# Mutating a nanobody against an archaeal flavodoxin-like domain

The site on this archaeal flavodoxin-like domain-containing protein posed a mixed chemical problem. A helix displayed leucine, alanine and tyrosine close to several glutamates, with a strand and loops alongside, so a binder had to cover nonpolar surface without stranding charged groups away from water. All structures and binding effects here were computed, and experiments might show otherwise.

Target: METLITYDSAKGDAGKVAKAICSGIKQMGFTDVNCKAADKVTAADLQRADVWIMGSPSGFLAGRRIIKVIGGAPRDSNVKGFAFDTRLPGANIGPSEKIAMAMSAKGVDVMGKTYFSLGPGNALIEGEEELAVAYGRNLVNRFR

Starting nanobody: EVQLVESGGGLVQAGGSLRLSCVASGITFKKSRMAWYRQPPGNERDWVATIESKLIAYADSVKGRFTVSRDNAKNTLYLQMNSLEPEDTATYYCWDEKHGIWGQGTLVTVSS

Predicted structure:
Amino acid sequence: METLITYDSAKGDAGKVAKAICSGIKQMGFTDVNCKAADKVTAADLQRADVWIMGSPSGFLAGRRIIKVIGGAPRDSNVKGFAFDTRLPGANIGPSEKIAMAMSAKGVDVMGKTYFSLGPGNALIEGEEELAVAYGRNLVNRFR
Amino acid sequence: EVQLVESGGGLVQAGGSLRLSCVASGITFKKSRMAWYRQPPGNERDWVATIESKLIAYADSVKGRFTVSRDNAKNTLYLQMNSLEPEDTATYYCWDEKHGIWGQGTLVTVSS
């Protein structure tokens, strides 16, 4: 089973979250995990992966780069998808909603959405990176 | 509108235990992300633990000694603190990420 994790590199630590999730998955023995910034994702990356984990920071026009990556992929109902975003505390919604919708439009089986909290300066608050590692460890239960 | 009230702090000897509670009022909380932080005297607030549903993360300094849990029926977040050390002396705060609010804090003092 091969996993693609991709993220929008915009300010808001989505890359830090993506790398933490990757670490958590690897801790569970799933070593076929490819973590890339969205601008480096290829069509082959999308086609090889059985699992897509995609995320973006919140902000103006958030999620567009990830949605563009998804839009360039063929329809594929054999992929399981997870979306995430980073957002300020108190936000009820973030770009993971639009990312999940874009995946679903491609036939991806969207298994979940989540978020991680930012503090001042759009940096992860303390503890969120560790929670992202725990999230990655837990995700492997959904691979089956 | 939403208010968090911590309780259970006090003076305890090193090696002892305390259980902190954080009761939410004004709403019923659900699977929201909740956390414990602590502020040692004269220092900045440090992260202790976060819980979202069954996902739990702890700071390295408290792993194996502290356990966070939640009772959604009682709108209560708990922190069980075992094997307390003088370095655990701090005001402990709960935090509700969904609403962006802090409790007032409860003081824990660990004597040597």

Numbering is sequential along each chain and follows no antibody scheme. Each mutant was compared with its parent sequence, the best design up to that point.

## R33N and L55M

Binder Arg33, in CDR1, formed a salt bridge with target Glu128, hydrogen-bonded to the Tyr115 backbone and lay against Tyr115 and Leu131. Leu55, in CDR2, touched target Tyr135 and Asn138. Introducing R33N and L55M was predicted to lower binding. The mutant could not be placed reliably, but losing the salt bridge was a plausible cause.

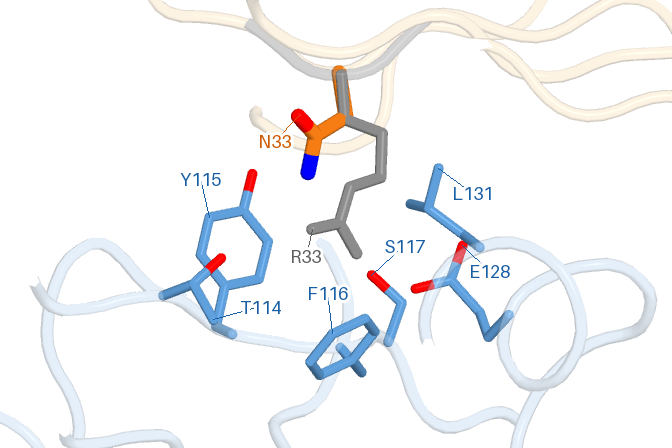
R33N overlaid on the parent pose near target Tyr115 and Glu128, with the old side chain gray, the new one orange and target residues blue. Dashes in these pictures mark polar contacts in a single prediction; the description keeps to bonds found in a majority of the models.

## R33F and E97N

This mutant replaced the same arginine along with CDR3 Glu97, which touched target Tyr115, hydrogen-bonded to Ser117 and, backbone to backbone, to Gly90, and sat near the like charge of Glu128. According to the prediction, it bound worse than the parent sequence. No dependable complex emerged; any relief of repulsion may have been outweighed by removing the arginine.

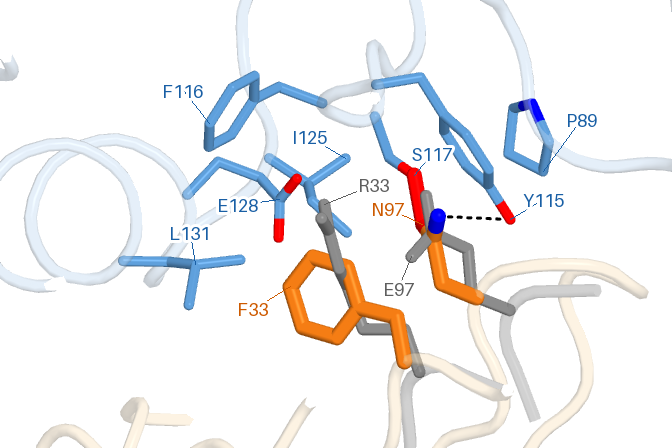
E97N and R33F near target Tyr115, Ser117 and Glu128.

## L55I and E97F

Binder Leu55 rested on the target helix at Tyr135 and Asn138, while Glu97 lay beside target Ser117 and Glu128. L55I with E97F made the modelled binder stick far more tightly, and both were carried forward.

Ile55 kept the old contacts and added target Leu131 and Ala134. Phe97 gave up the hydrogen bonds but packed against Ser117 and Glu128, and binder Lys98 took over the backbone bond to Gly90. Removing a carboxylate from beside Glu128 and fitting a β-branched side chain to the helix probably helped, though their shares could not be separated.

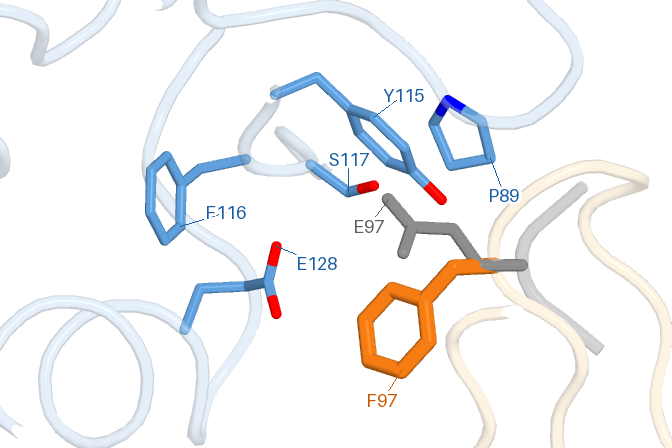
E97F near target Tyr115, Ser117 and Glu128.

## H99N and G100Q

In CDR3, His99 only grazed target Gly90, and Gly100 brushed Pro89 and Gly90. The computed effect of H99N with G100Q was favorable, and both joined the parent sequence.

Asn99 made no lasting contact, whereas Gln100 lay against target Pro89 and binder Phe97 reached Ile125. Binder Trp95 left Pro89, Tyr37 lost a hydrogen bond to the target Glu126 backbone, and binder Asp46 no longer sat near that glutamate's charge. The gain may have reflected this general resettling as much as either side chain.

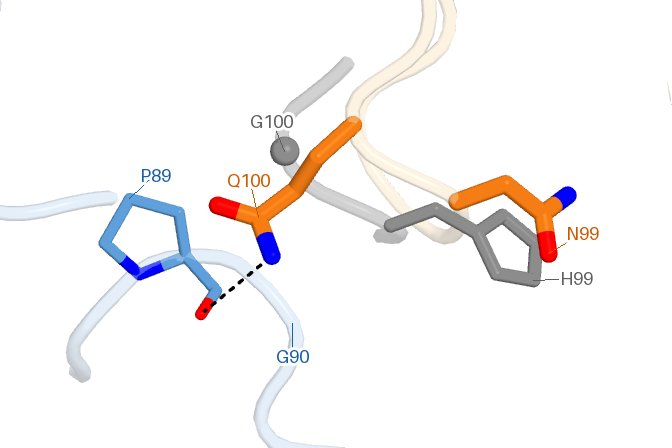
G100Q and H99N near target Pro89 and Gly90.

## I55M and I56V

Binder Ile55 covered target Leu131, Ala134, Tyr135 and Asn138, while Ile56 skimmed Ala134 and Arg137. Introducing I55M and I56V lowered the predicted affinity. Val56 remained peripheral, Met55 missed Leu131, and binder Phe97 lost target Ile125. A flexible methionine may have fitted the helix less snugly.

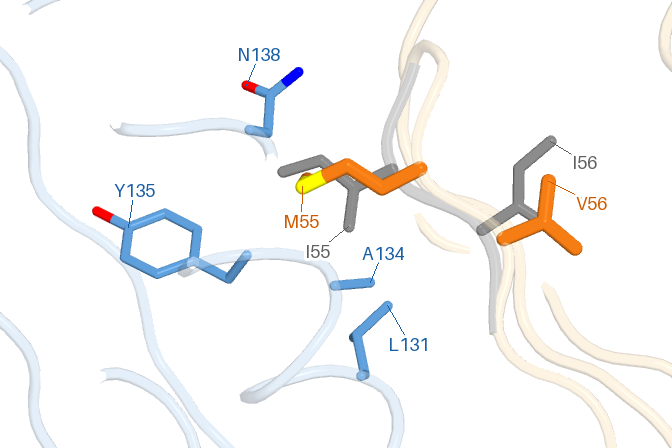
I55M and I56V near target Leu131, Ala134, Tyr135 and Asn138.

## R33F and I55F

Binder Arg33 by now hydrogen-bonded to target Thr114 as well as holding Tyr115 and Glu128, and Ile55 lay on the helix. With phenylalanine at both positions, predicted engagement was greatly reduced. No reliable pose was found. A phenyl ring offered none of arginine's polar bonds and may also have crowded the helix.

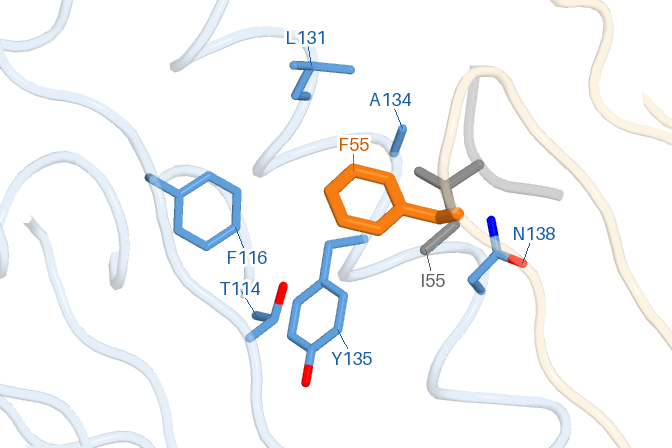
I55F near target Leu131, Ala134 and Tyr135.

## I55G and A57L

These mutations removed the helix-facing side chain of binder Ile55 and enlarged Ala57, which sat against target Glu130 and Leu131. They were expected to lower binding sharply. The mutant's placement was uncertain, but it plausibly opened a gap at one position and overfilled the other.

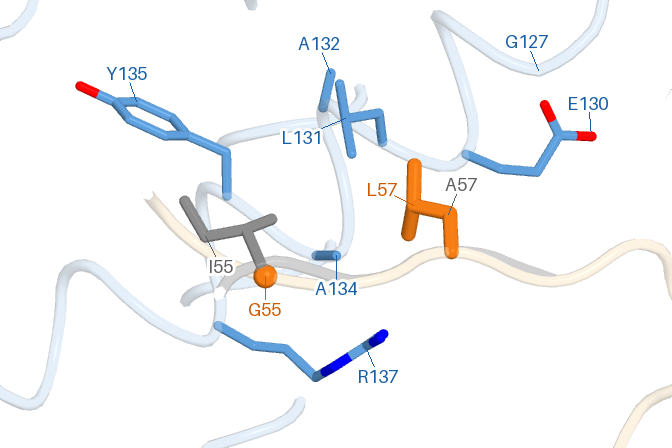
A57L and I55G overlaid on the parent pose near target Glu130, Leu131 and Ala134.

## I55L and Q100L

Binder Ile55, on the target helix, reverted to leucine, and Gln100, against target Pro89, also became leucine. In the prediction, this mutant bound far worse than the parent sequence. Leu100 still touched Pro89, but Leu55 reached only Tyr135 and Asn138. Side-chain branching may have mattered, as may the loss of glutamine's polar amide.

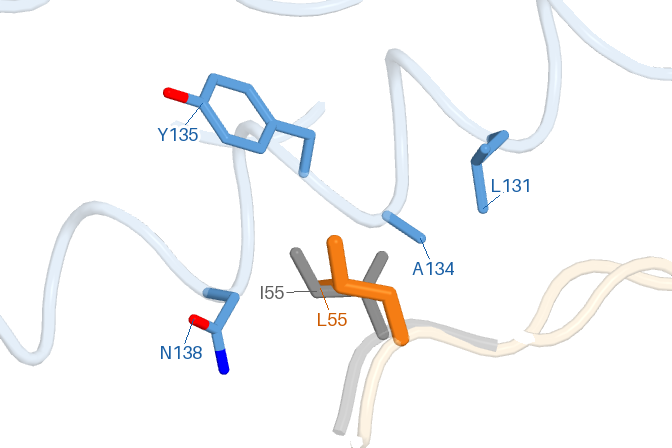
I55L near target Leu131, Ala134, Tyr135 and Asn138.

## R33K and I56R

Binder Arg33 linked the target strand to Glu128, while Ile56 lay lightly by Ala134 and Arg137. R33K with I56R made the computed grip much weaker.

Lys33 kept the salt bridge and Tyr115 packing and bonded to Ser117, but lost Leu131 and the hydrogen bonds to Thr114 and Tyr115. Arg56 merely brushed Ala134, and binder Phe97 came off Glu128. Charge alone apparently could not replace the guanidinium group, although Arg56 may have shared the blame.

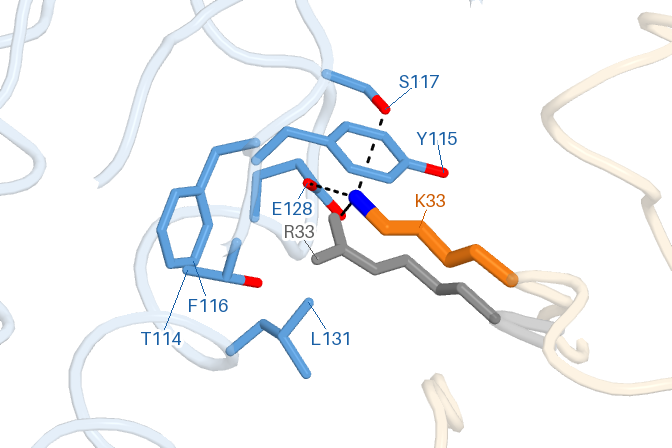
R33K near target Thr114, Tyr115, Ser117 and Glu128.

## S53G and F97Y

Ser53, in CDR2, had no persistent target contact, and binder Phe97 touched target Ser117, Ile125 and Glu128. The prediction for S53G with F97Y was favorable, and both were kept.

Tyr97 packed against Glu128 and hydrogen-bonded to it, giving up the other two contacts, while binder Ile55 slipped off target Leu131. A hydroxyl partner for the carboxylate was the likeliest benefit. Gly53 still made no steady contact, but could have acted through loop conformation.

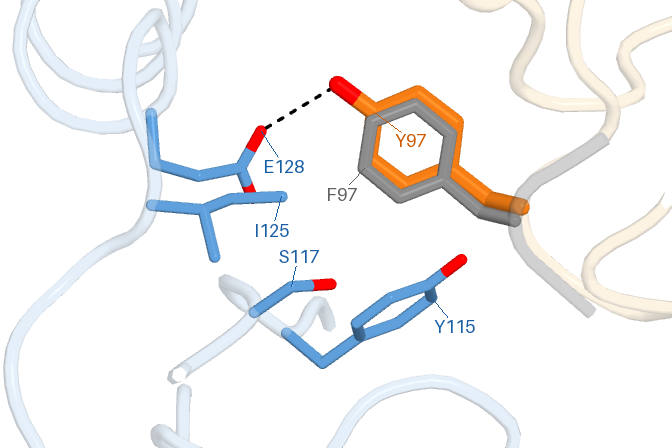
F97Y near target Ser117, Ile125 and Glu128.

## I55Y and Y58F

Binder Ile55 now touched target Ala134, Tyr135 and Asn138, and Tyr58 just reached Glu130. Introducing I55Y and Y58F greatly lowered the modelled affinity. There was no trustworthy pose to inspect, though a ring at position 55 may again have been too bulky.

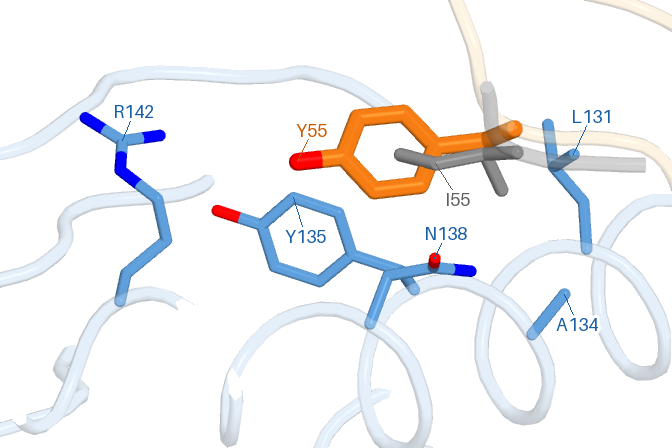
I55Y near target Ala134, Tyr135 and Asn138.

## R33L and A57Y

Binder Arg33, paired with target Glu128, shared Leu131 with binder Ala57, which also touched Glu130. The R33L and A57Y mutant was predicted to bind far worse than the parent sequence. It had no well-defined placement, plausibly because leucine abandoned the polar network while tyrosine lacked room.

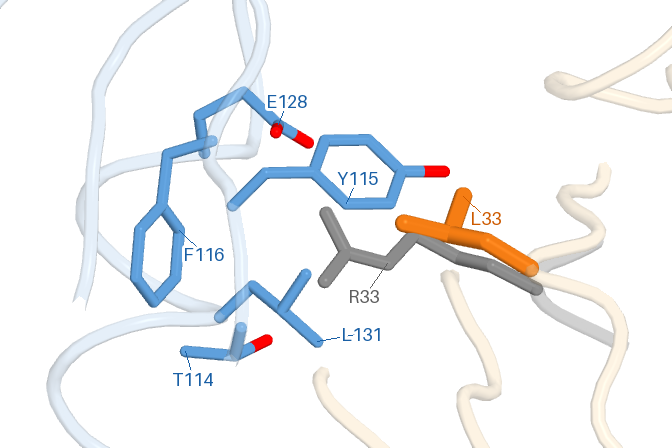
R33L overlaid on the parent pose near target Tyr115, Glu128 and Leu131.

## I55M and K98L

Binder Ile55 sat on the helix, and Lys98 only skirted target Gly90 and Asn92. I55M with K98L made the modelled binder stick less tightly. Leu98 stayed equally marginal, while Met55 lost target Ala134, again suggesting a poorer fit for methionine.

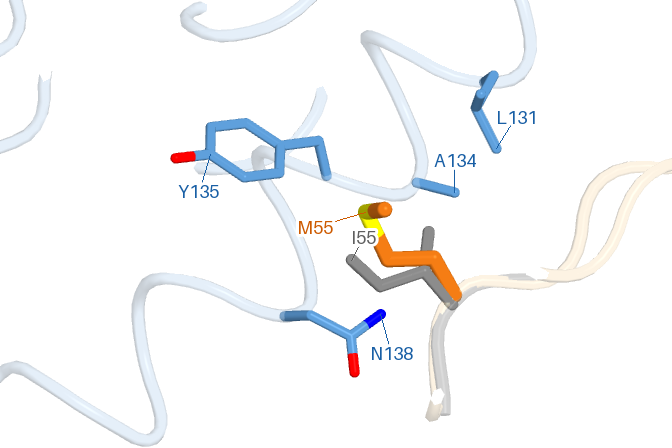
I55M near target Ala134, Tyr135 and Asn138.

## R33W and T50Y

Binder Arg33 bonded to the target strand and Glu128, and both it and CDR2 Thr50 touched target Leu131. With R33W and T50Y, computed engagement fell steeply. No convincing complex was obtained; two large rings probably crowded Leu131, and the salt bridge was no longer possible.

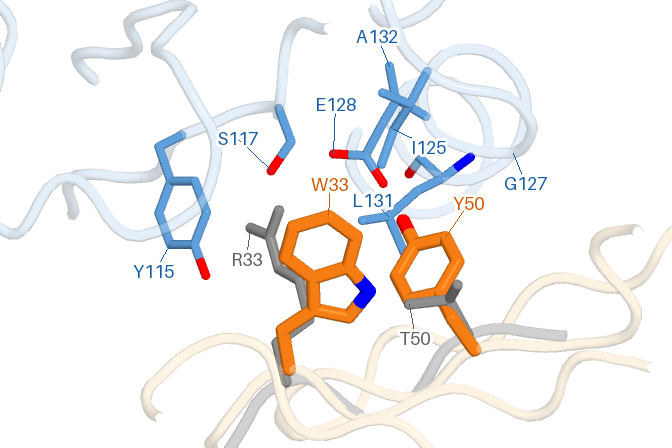
R33W and T50Y near target Tyr115, Glu128 and Leu131.

## Y58K and Y97L

Binder Tyr58 grazed target Glu130, and Tyr97 hydrogen-bonded to Glu128. Introducing Y58K and Y97L was predicted to weaken binding greatly. Lys58 found no stable partner, and Leu97 touched target Ile125 instead of Glu128. Binder Lys98 regained its backbone bond to Gly90, but this apparently could not offset losing the tyrosines.

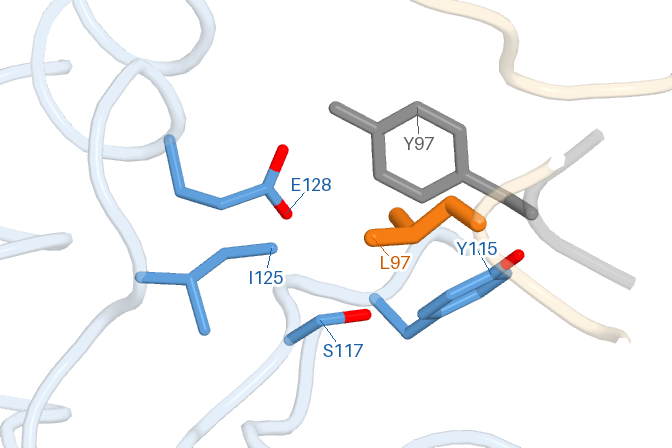
Y97L near target Ile125 and Glu128.

## E52Y and I56T

In CDR2, Glu52 made glancing contact with target Thr114, as Ile56 did with Ala134 and Arg137. According to the prediction, the E52Y and I56T mutant bound far worse than the parent sequence. Tyr52 gained a hydrogen bond to Thr114 and Thr56 kept the same light contacts, so the contacts did not explain the loss.

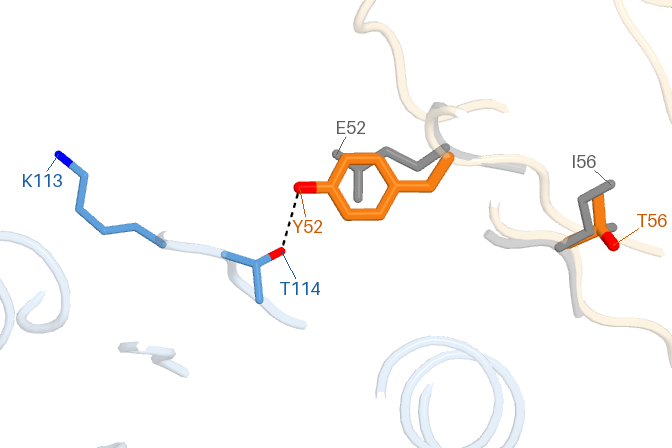
E52Y and I56T near target Lys113 and Thr114.

## The design with S53G, L55I, E97Y, H99N and G100Q

Best design: EVQLVESGGGLVQAGGSLRLSCVASGITFKKSRMAWYRQPPGNERDWVATIEGKIIAYADSVKGRFTVSRDNAKNTLYLQMNSLEPEDTATYYCWDYKNQIWGQGTLVTVSS

This nanobody was predicted to bind far better than the starting one, with a confidently modelled interface. Binder Gln100 lay against target Pro89 and Gly90 and hydrogen-bonded to the Gly90 backbone. Framework Trp47 retained its backbone bond to target Glu126 and its packing on Glu126, Gly127 and Glu130, while binder Asp46 was again near the like charge of Glu126.

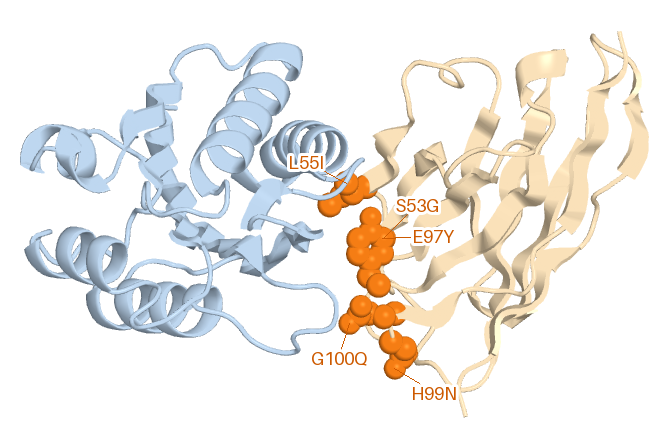
The final complex, with the target pale blue, the binder pale orange and side chains that differ from the start as orange spheres.

## What this target wants from a binder

The predictions favored giving target Glu128 two partners: binder Arg33, which also bonded to the neighboring strand, and Tyr97, an aromatic hydrogen-bond donor. Along the helix they favored β-branched Ile55 with compact Thr50 and Ala57, and at the target loops Gln100 and the untested Trp47 supplied contacts.

They disfavored every mutant that replaced Arg33, even with lysine, exchanged Ile55, put bulk at position 50 or 57, or put leucine at 97. Mutants altering the lightly engaged Glu52, Ile56 or Tyr58 also fared worse. Because mutations always came in pairs, these preferences remain inferences, best supported at positions 33, 55 and 97.